The target is an NAD(P)-binding domain-containing protein from a Cytophagales bacterium.

Target sequence: MSKTVLVFGATGKTGIQLCEALQEKGITHAAFVREGSQGKLTTESTLRLFGDVLNAEQVGHAIGSQPFTDIIVSLGSRELKNNPVRSEGTRNIVEALKAQNLNCRLHVVSAHGVGDSRSQLKGMSKLFANLFLKGTMQEHELQEGLVKENPGGYHIVRPVGLQDGPATGRVATSAEGKLPYNTIKRADVAQFIMDHLIAGSQGSVSISKG

Starting minibinder sequence: DDEALFRESLEEILEEANSSDDDDDDDKESKLYKKIKNLVSSFYDWVFFGGGDDEDFDEDDIEDLFYFIFGFLSMQNL

Co-folded model of the target and the binder:
């Protein structure tokens, strides 16, 4: 079955790994990027679609430009303050899919500790989050809620701490019990998403090194 | 305000982690680990000596907090 993929957040560290993995597997794909950031992408097979994820009209135009089967959302923020870029960008994507009646699956890079994975955090981490990160954690919760509303289905991936470096080829999931490690390579996150893109996986899962 | 000082420390770590200096990625990660260790140590000291302590923390709690902060910072730099 043919996949056509659109990547949001493609110029981030994980987004670059996603585009490299898509190119390596020969999967037709595009990246939604701001024009000033396109130079960060080195994959020649990646089609560039230009815009700002906070501009609903530009997001809608990009999503409707090709028959995308899957969208990967890898949005980050450089601020600790409650900055709704993840939730507003994700809302624009979901609302465009709904408004255009598109049956497109959403894959989202979220974080371990969000949603029902919060119960796996120890009390000291919960205290720290409540004191200093409450707004940001609520932002991640809102993003996940929006993605779950997508009629075309969703796949929420919650990595533990992201590291750069070559893929290890070993990924453990929370579906298999307690995660054995507290870090994962961004390249392994990308490969995990590629495998589940092809398999058509759904639901939410936390991942670490295996 | 101690809360503001910790938030400012977090923001400085995040800004420094996002900087485009010429350092090797391994050196940058090592420096990041050290800064997170210092923040965790300061927070632990604050909880036990100045900020009110509602909980008994052990080494597993300290390690969990370290990787929670590391994970959080890495997701901001996604």
């Amino acid at each position: 079955m043919s996949k056509t993929v659109l990547v949001f957040g493609a110029t981030g560290k994980t987004g670059i790994q996603l585009c490299e993995a898509l190119q390596e597997k020969g999967i037709t794909h595009a990246a939604f990027v701001r024009e000033g950031s396109q130079g960060k992408l080195t994959t020649e097979s990646t089609l560039r679609l230009f815009g700002d994820v906070l501009n609903a009209e530009q997001v809608g135009h990009a999503i409707g430009s090709q028959p995308f089967t899957d969208i990967i959302v890898s949005l980050g923020s450089r601020e600790l303050k409650n900055n709704p870029v993840r939730s507003e960008g994700t809302r624009n994507i979901v609302e465009a899919l709904k408004a255009q009646n598109l049956n497109c699956r959403l894959h989202v890079v979220s974080a371990h500790g969000v949603g029902d994975s919060r119960s796996q955090l120890k009390g000291m981490s919960k205290l720290f989050a409540n004191l200093f990160l409450k707004g940001t954690m609520q932002e991640h919760e809102l993003q996940e809620g929006l993605v779950k509303e997508n009629p075309g289905g969703y796949h929420i991936v919650r990595p533990v701490g992201l590291q750069d470096g070559p893929a290890t080829g070993r990924v453990a999931t929370s579906a298999e019990g307690k995660l054995p490690y507290n870090t994962i390579k961004r390249a392994d996150v990308a490969q995990f998403i590629m495998d589940h893109l092809i398999a058509g996986s759904q639901g939410s899962v936390s991942i670490s090194k295996g | 305000d101690d809360e503001a000082l910790f938030r400012e420390s977090l923001e400085e770590i995040l800004e420094e982690a996002n900087s485009s200096d010429d350092d090797d990625d391994d050196d940058k990660e090592s420096k990041l680990y050290k800064k997170i260790k210092n923040l965790v140590s300061s927070f632990y000291d604050w909880v036990f000596f100045g900020g009110g302590d509602d909980e008994d923390f052990d080494e597993d709690d300290i390690e969990d907090l370290f990787y929670f902060i590391f994970g959080f910072l890495s997701m901001q730099n996604l």

Every structure and outcome here is computed rather than measured, so each statement about binding rests on a prediction of the interface.

What does F72R/N77D do to the starting binder, which serves as the first template? It brings a large predicted loss, and the model can no longer place the binder reliably. In the template, F72 on the third helix lies against the target's L80, L133 and T136, while N77 in the tail hydrogen-bonds through its backbone to target R186. Arginine would put a charge into a mostly nonpolar patch, which is a plausible cost, but the paired changes cannot be judged separately. Neither is kept.

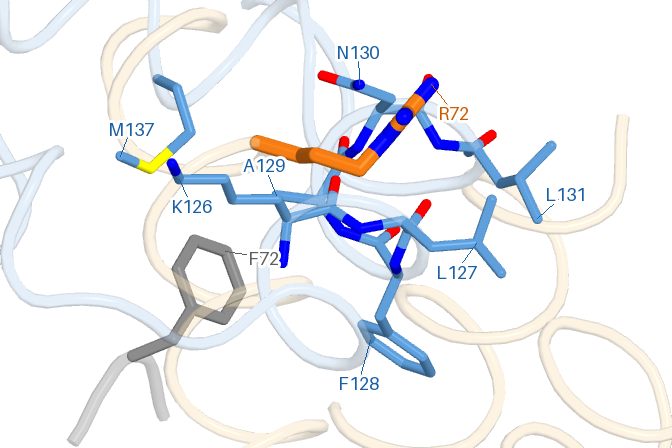
F72R is laid onto the earlier design's pose near target F128, A129 and M137, with the old side chain gray, the new one orange and target residues blue. In every panel, a dashed line is a polar contact in that particular model; the text counts only contacts that most of the models share.

How does the binder fare with R7W/F43Y? It is far less likely to bind, by the model, and its position becomes uncertain. R7 on the first helix had hydrogen-bonded to the backbone of target L131. F43 on the second helix had nestled among target M124, L127, F128, L131 and F132. Tryptophan cannot reproduce arginine's reach and hydrogen-bonding geometry, and tyrosine adds a hydroxyl to oily surroundings. Either could be responsible, and the template stays as it is.

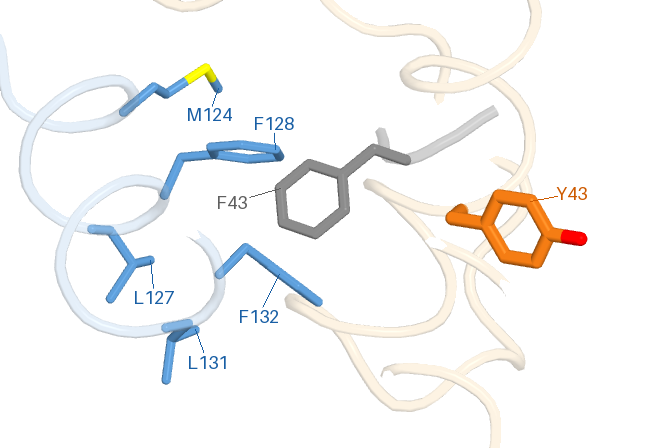
F43Y is shown with target M124, L127, F128, L131 and F132.

What about E3D/F6M, near the start of the first helix? The modelled interaction gets much weaker, with no dependable arrangement of the two chains. Both original residues touch the ring of target F132. Aspartate keeps the charge of glutamate but is shorter, and methionine stays nonpolar but gives up the flat ring. Poorer coverage of F132 may explain why such mild-looking changes cost so much, and both are dropped.

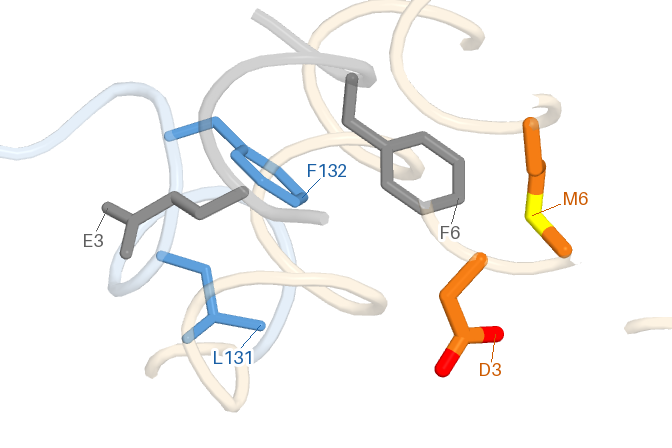
E3D/F6M is laid onto the earlier design's pose beside target L131 and F132.

What follows from Y33L/D61V? The pair is expected to hurt badly, and it leaves the binder without a trustworthy placement. Y33 on the second helix had hydrogen-bonded to target Q163, which a leucine side chain cannot do. D61 on the third helix had rested against target M124. Valine might seem a natural neighbor for methionine, but it is less comfortable in many helical positions, and it removes a polar group. The step does not reveal which change matters, and neither is retained.

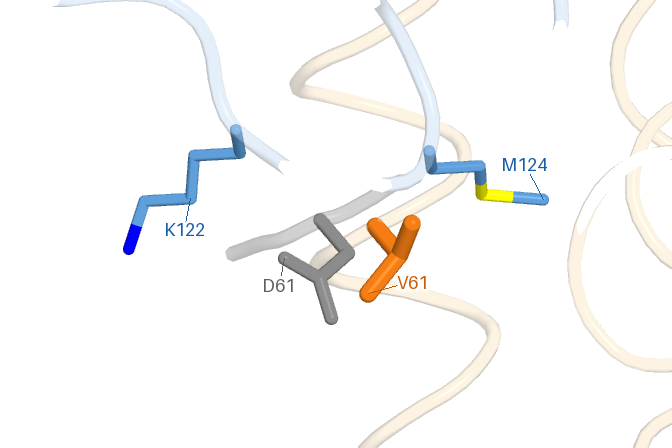
D61V is laid onto the earlier design's pose next to target K122 and M124.

How does Q76F, at the end of the third helix, compare with the template? It is a predicted loss, and the model is unsure where the variant sits. Q76 had leaned on target L80 and made a backbone-to-backbone hydrogen bond with target S77. Phenylalanine could in principle supply both, so those contacts alone do not explain the result. Its bulk or its lack of a polar tip may be the problem. Glutamine stays.

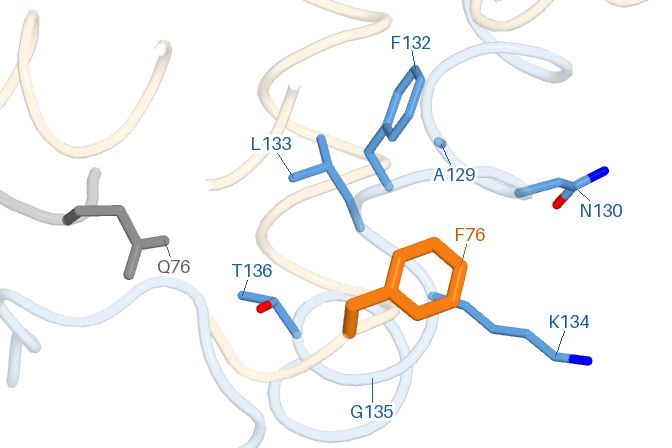
Q76F is laid onto the earlier design's pose near target F132, L133 and T136.

What is the effect of D60H/Q76N? The predicted binding is essentially unchanged. Position 60 on the third helix only grazes target K122, whether it holds aspartate or histidine. N76 gives up the contacts with target S77 and L80 but hydrogen-bonds to target R86, suggesting that a shorter amide can find a partner here.

Elsewhere, binder D64 trades its hydrogen bonds to the target's K122 backbone and S125 for a salt bridge with K122. Binder L10 reaches target F132, while binder F72 leaves target L80. These shifts appear to balance, and the template is unchanged.

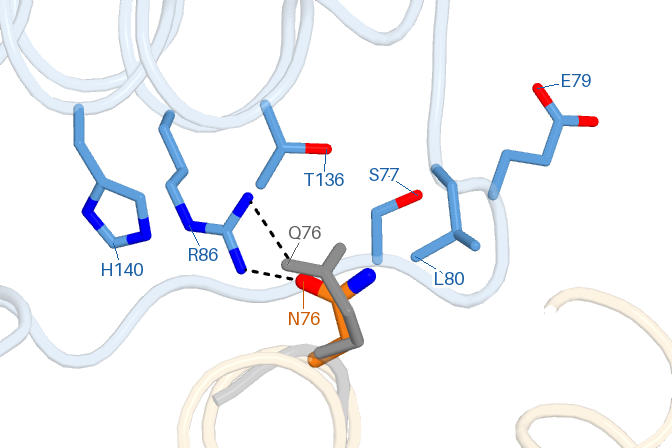
Q76N is shown with target S77, L80, R86, T136 and H140.

How does the model respond to F6R/L10F/F43M? The modelled interaction gets weaker, and the binder has no well-defined position. All three changes fall on the nonpolar face, where F6 had met target F132, L10 had met target L80 and F128, and F43 had covered the patch from target M124 to F132. Adding a charge, enlarging a leucine and removing a ring could each disturb that fit. None can be singled out, and none is carried forward.

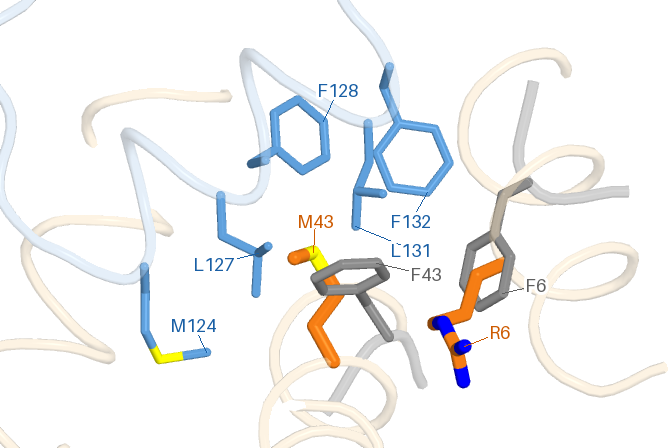
F6R and F43M are shown with target M124, L127, F128, L131 and F132.

What happens with L14F, further along the first helix? This change is expected to help. Leucine had touched R78 and L80 in a target loop, and phenylalanine keeps both while also reaching E79. Binder N18 loses its contact and backbone hydrogen bond with target R78, yet the net prediction improves. Because the change is made alone, it earns the credit, probably because a broad ring covers more of the loop, including the nonpolar stems of its charged residues. L14F enters the template.

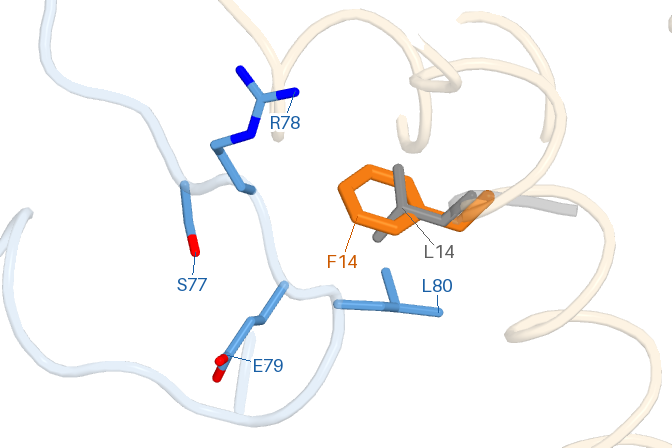
L14F is shown beside target S77, R78, E79 and L80.

Where does F70H/F72M/S74T, all on the third helix, lead? The binder becomes more likely to bind, by the model. F70 had touched target G161, Q163 and T183, whereas H70 keeps only G161. M72 holds on to target L133 and trades L80 and T136 for M137, which binder F68 now reaches too. T74 preserves serine's contact with target L162 and the hydrogen bond to its backbone, but loses a backbone hydrogen bond to target R186. Binder L78 also slips away from target L75.

A flexible methionine may settle better against L133 and M137 than a rigid ring does, although the mostly lost contacts offer no clear explanation and no change is isolated. All three join the template.

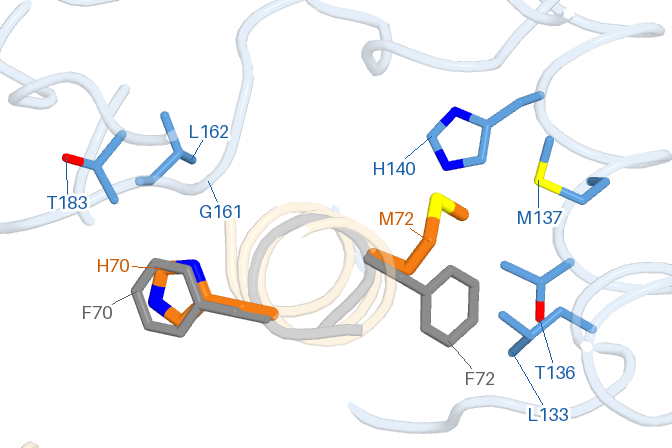
F70H and F72M are shown with target L133, T136, M137, G161 and T183.

What comes of F68Y/Q76Y on the third helix? The result is a large predicted loss. Y68 still meets target L121, S125, A129 and L133 but loses M137. In the current template, Q76 hydrogen-bonds to target R86 and H140. Y76 forfeits those bonds, gaining a contact with target L133 and a hydrogen bond to T136. Binder L73 also leaves target L80, while binder T74 gains a backbone bond to target R186.

A hydroxyl may fit poorly in the largely nonpolar site around position 68, or the new bonds may be poor substitutes for glutamine's. The template keeps F68 and Q76.

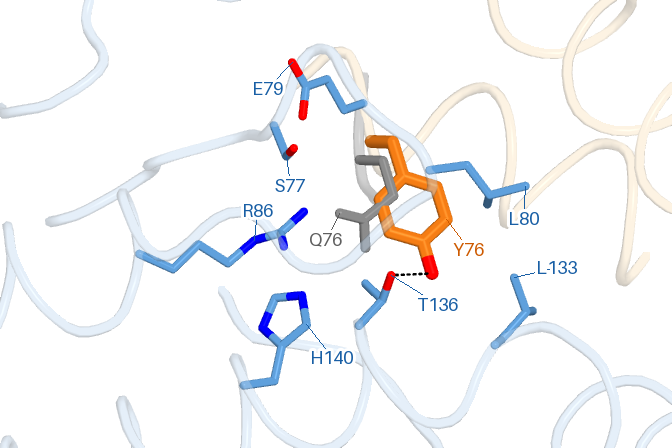
Q76Y is shown with target S77, L80, R86, L133, T136 and H140.

How does M72Y/Q76L turn out? The modelled interaction gets much weaker. Y72 keeps target L133 and M137 and adds a contact and hydrogen bond with T136. L76 retains the backbone pairing with target S77 and bonds to R86 through its own backbone, but it loses L80 and the hydrogen bond to H140.

Further away, binder L10 leaves target L133, binder E29 loses its bond to target Q163, and binder D64 swaps its bond to target S125 for a salt bridge with K122. This spread suggests that the whole fit shifts, so an extra local hydrogen bond is no guarantee of improvement. Both changes are set aside.

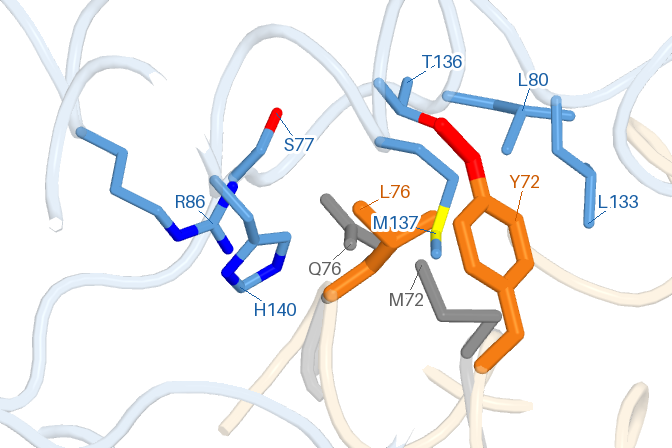
M72Y/Q76L is shown with target S77, R86, L133, T136, M137 and H140.

What does G71S, within the third helix, do? It is expected to hurt. Glycine only brushes target G161, and serine makes similarly faint contact with V160 and G161. Binder M72 picks up target T136, but earlier in the helix D64 loses its close contact with target K122 and its hydrogen bond to S125, and L65 loses its packing against S125. Even a small side chain may nudge the helix away from its best seating. Glycine remains.

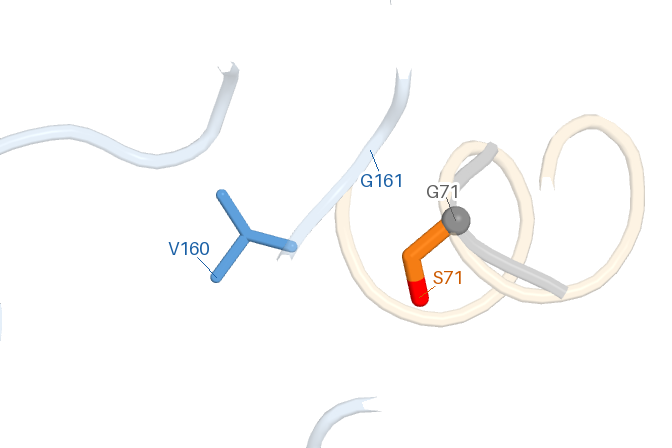
G71S is shown beside target V160 and G161.

How does the binder respond to L10Q on the first helix? It is far less likely to bind, by the model, which finds no convincing placement for it. In the template, L10 sits among target L80, F128 and L133. Glutamine is similar in size, but its amide needs hydrogen-bond partners that these side chains cannot offer. This lone change therefore suggests that position 10 needs a well-fitting nonpolar residue, and leucine stays.

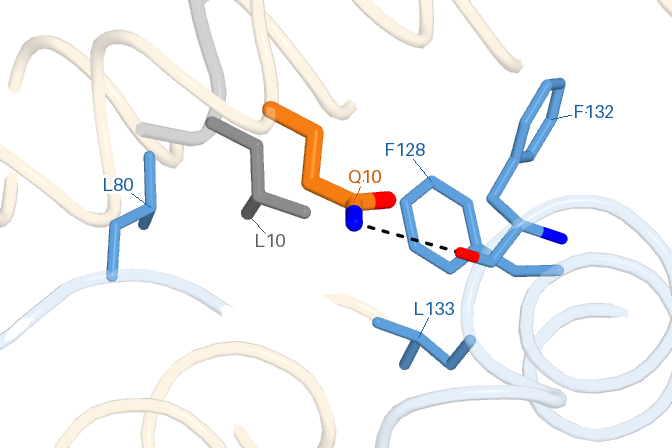
L10Q is shown with target L80, F128, F132 and L133.

What is the outcome of F43V/I69F/Q76L? A large predicted loss follows, and the binder's position is again unresolved. Valine is much smaller than F43, which had spanned target M124, L127, F128, L131 and F132. Phenylalanine adds bulk where I69 on the third helix had already met target F128. Leucine cannot make the side-chain hydrogen bonds that Q76 had offered target R86 and H140. Any of these could contribute, and the template is left alone.

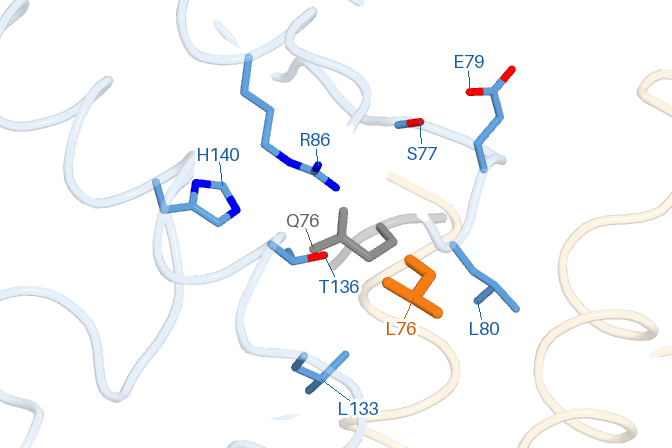
Q76L is shown with target S77, L80, R86, T136 and H140.

What does N38D/D53L bring? It is a predicted gain. Position 38 on the second helix has no consistent target contact before or after. D53, in the loop between the second and third helices, has none either, but L53 reaches target L127. Binder L78 also regains target L75, while binder Q76 loses its bond to target R86.

Replacing a charge with leucine probably extends the nonpolar interface, although an indirect effect of N38D cannot be excluded. Both changes are kept.

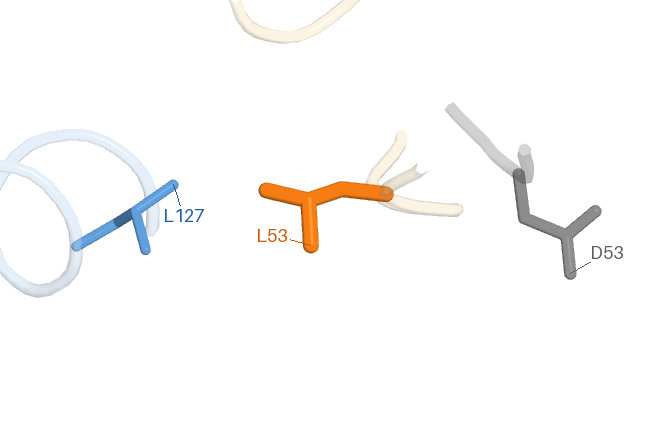
D53L is shown beside target L127, with the old binder laid onto the new pose.

The best design overall carries L14F/N38D/D53L/F70H/F72M/S74T. It shows a large predicted gain over the start, and its interface is modelled with confidence.

Final sequence: DDEALFRESLEEIFEEANSSDDDDDDDKESKLYKKIKDLVSSFYDWVFFGGGLDEDFDEDDIEDLFYFIHGMLTMQNL

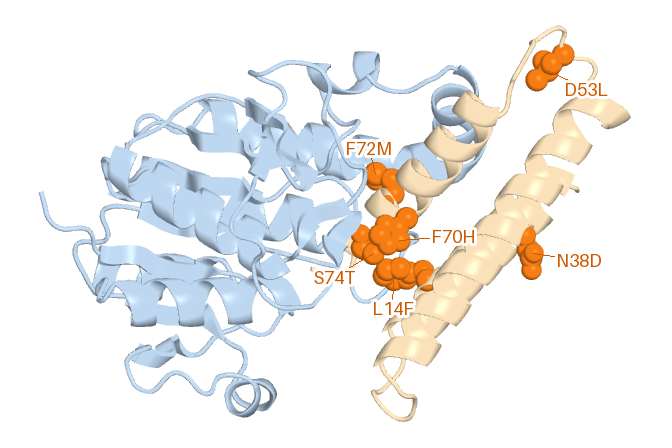
The whole final complex is shown with the target pale blue, the binder pale orange and the side chains that differ from the start as orange spheres.

For this target, the predictions favor broad nonpolar coverage of the helical surface from M124 to M137. The binder supplies it with aromatic rings at F6, F43 and F68 and aliphatic side chains at L10, L65, I69 and M72, with L53 extending the edge to target L127. An aromatic ring at binder position 14 suits the target's R78 to L80 loop, and glycine is preferred over serine at binder position 71, opposite target G161.

Around that core, the favored design keeps polar anchors: binder R7 to the target's L131 backbone, E29 and Y33 to target Q163, D61 and D64 to the target's K122 to S125 stretch, and T74 to the target's L162 backbone. An amide appears to suit binder position 76, near target R86 and H140, since every variant with an aromatic residue or leucine there is a predicted loss.

The predictions argue most directly against glutamine at binder position 10, serine at 71 and phenylalanine at 76, each tested alone. With less certainty, because the changes come in groups, they also discourage replacing F6 or F43 and putting charges or tyrosine hydroxyls into the nonpolar core.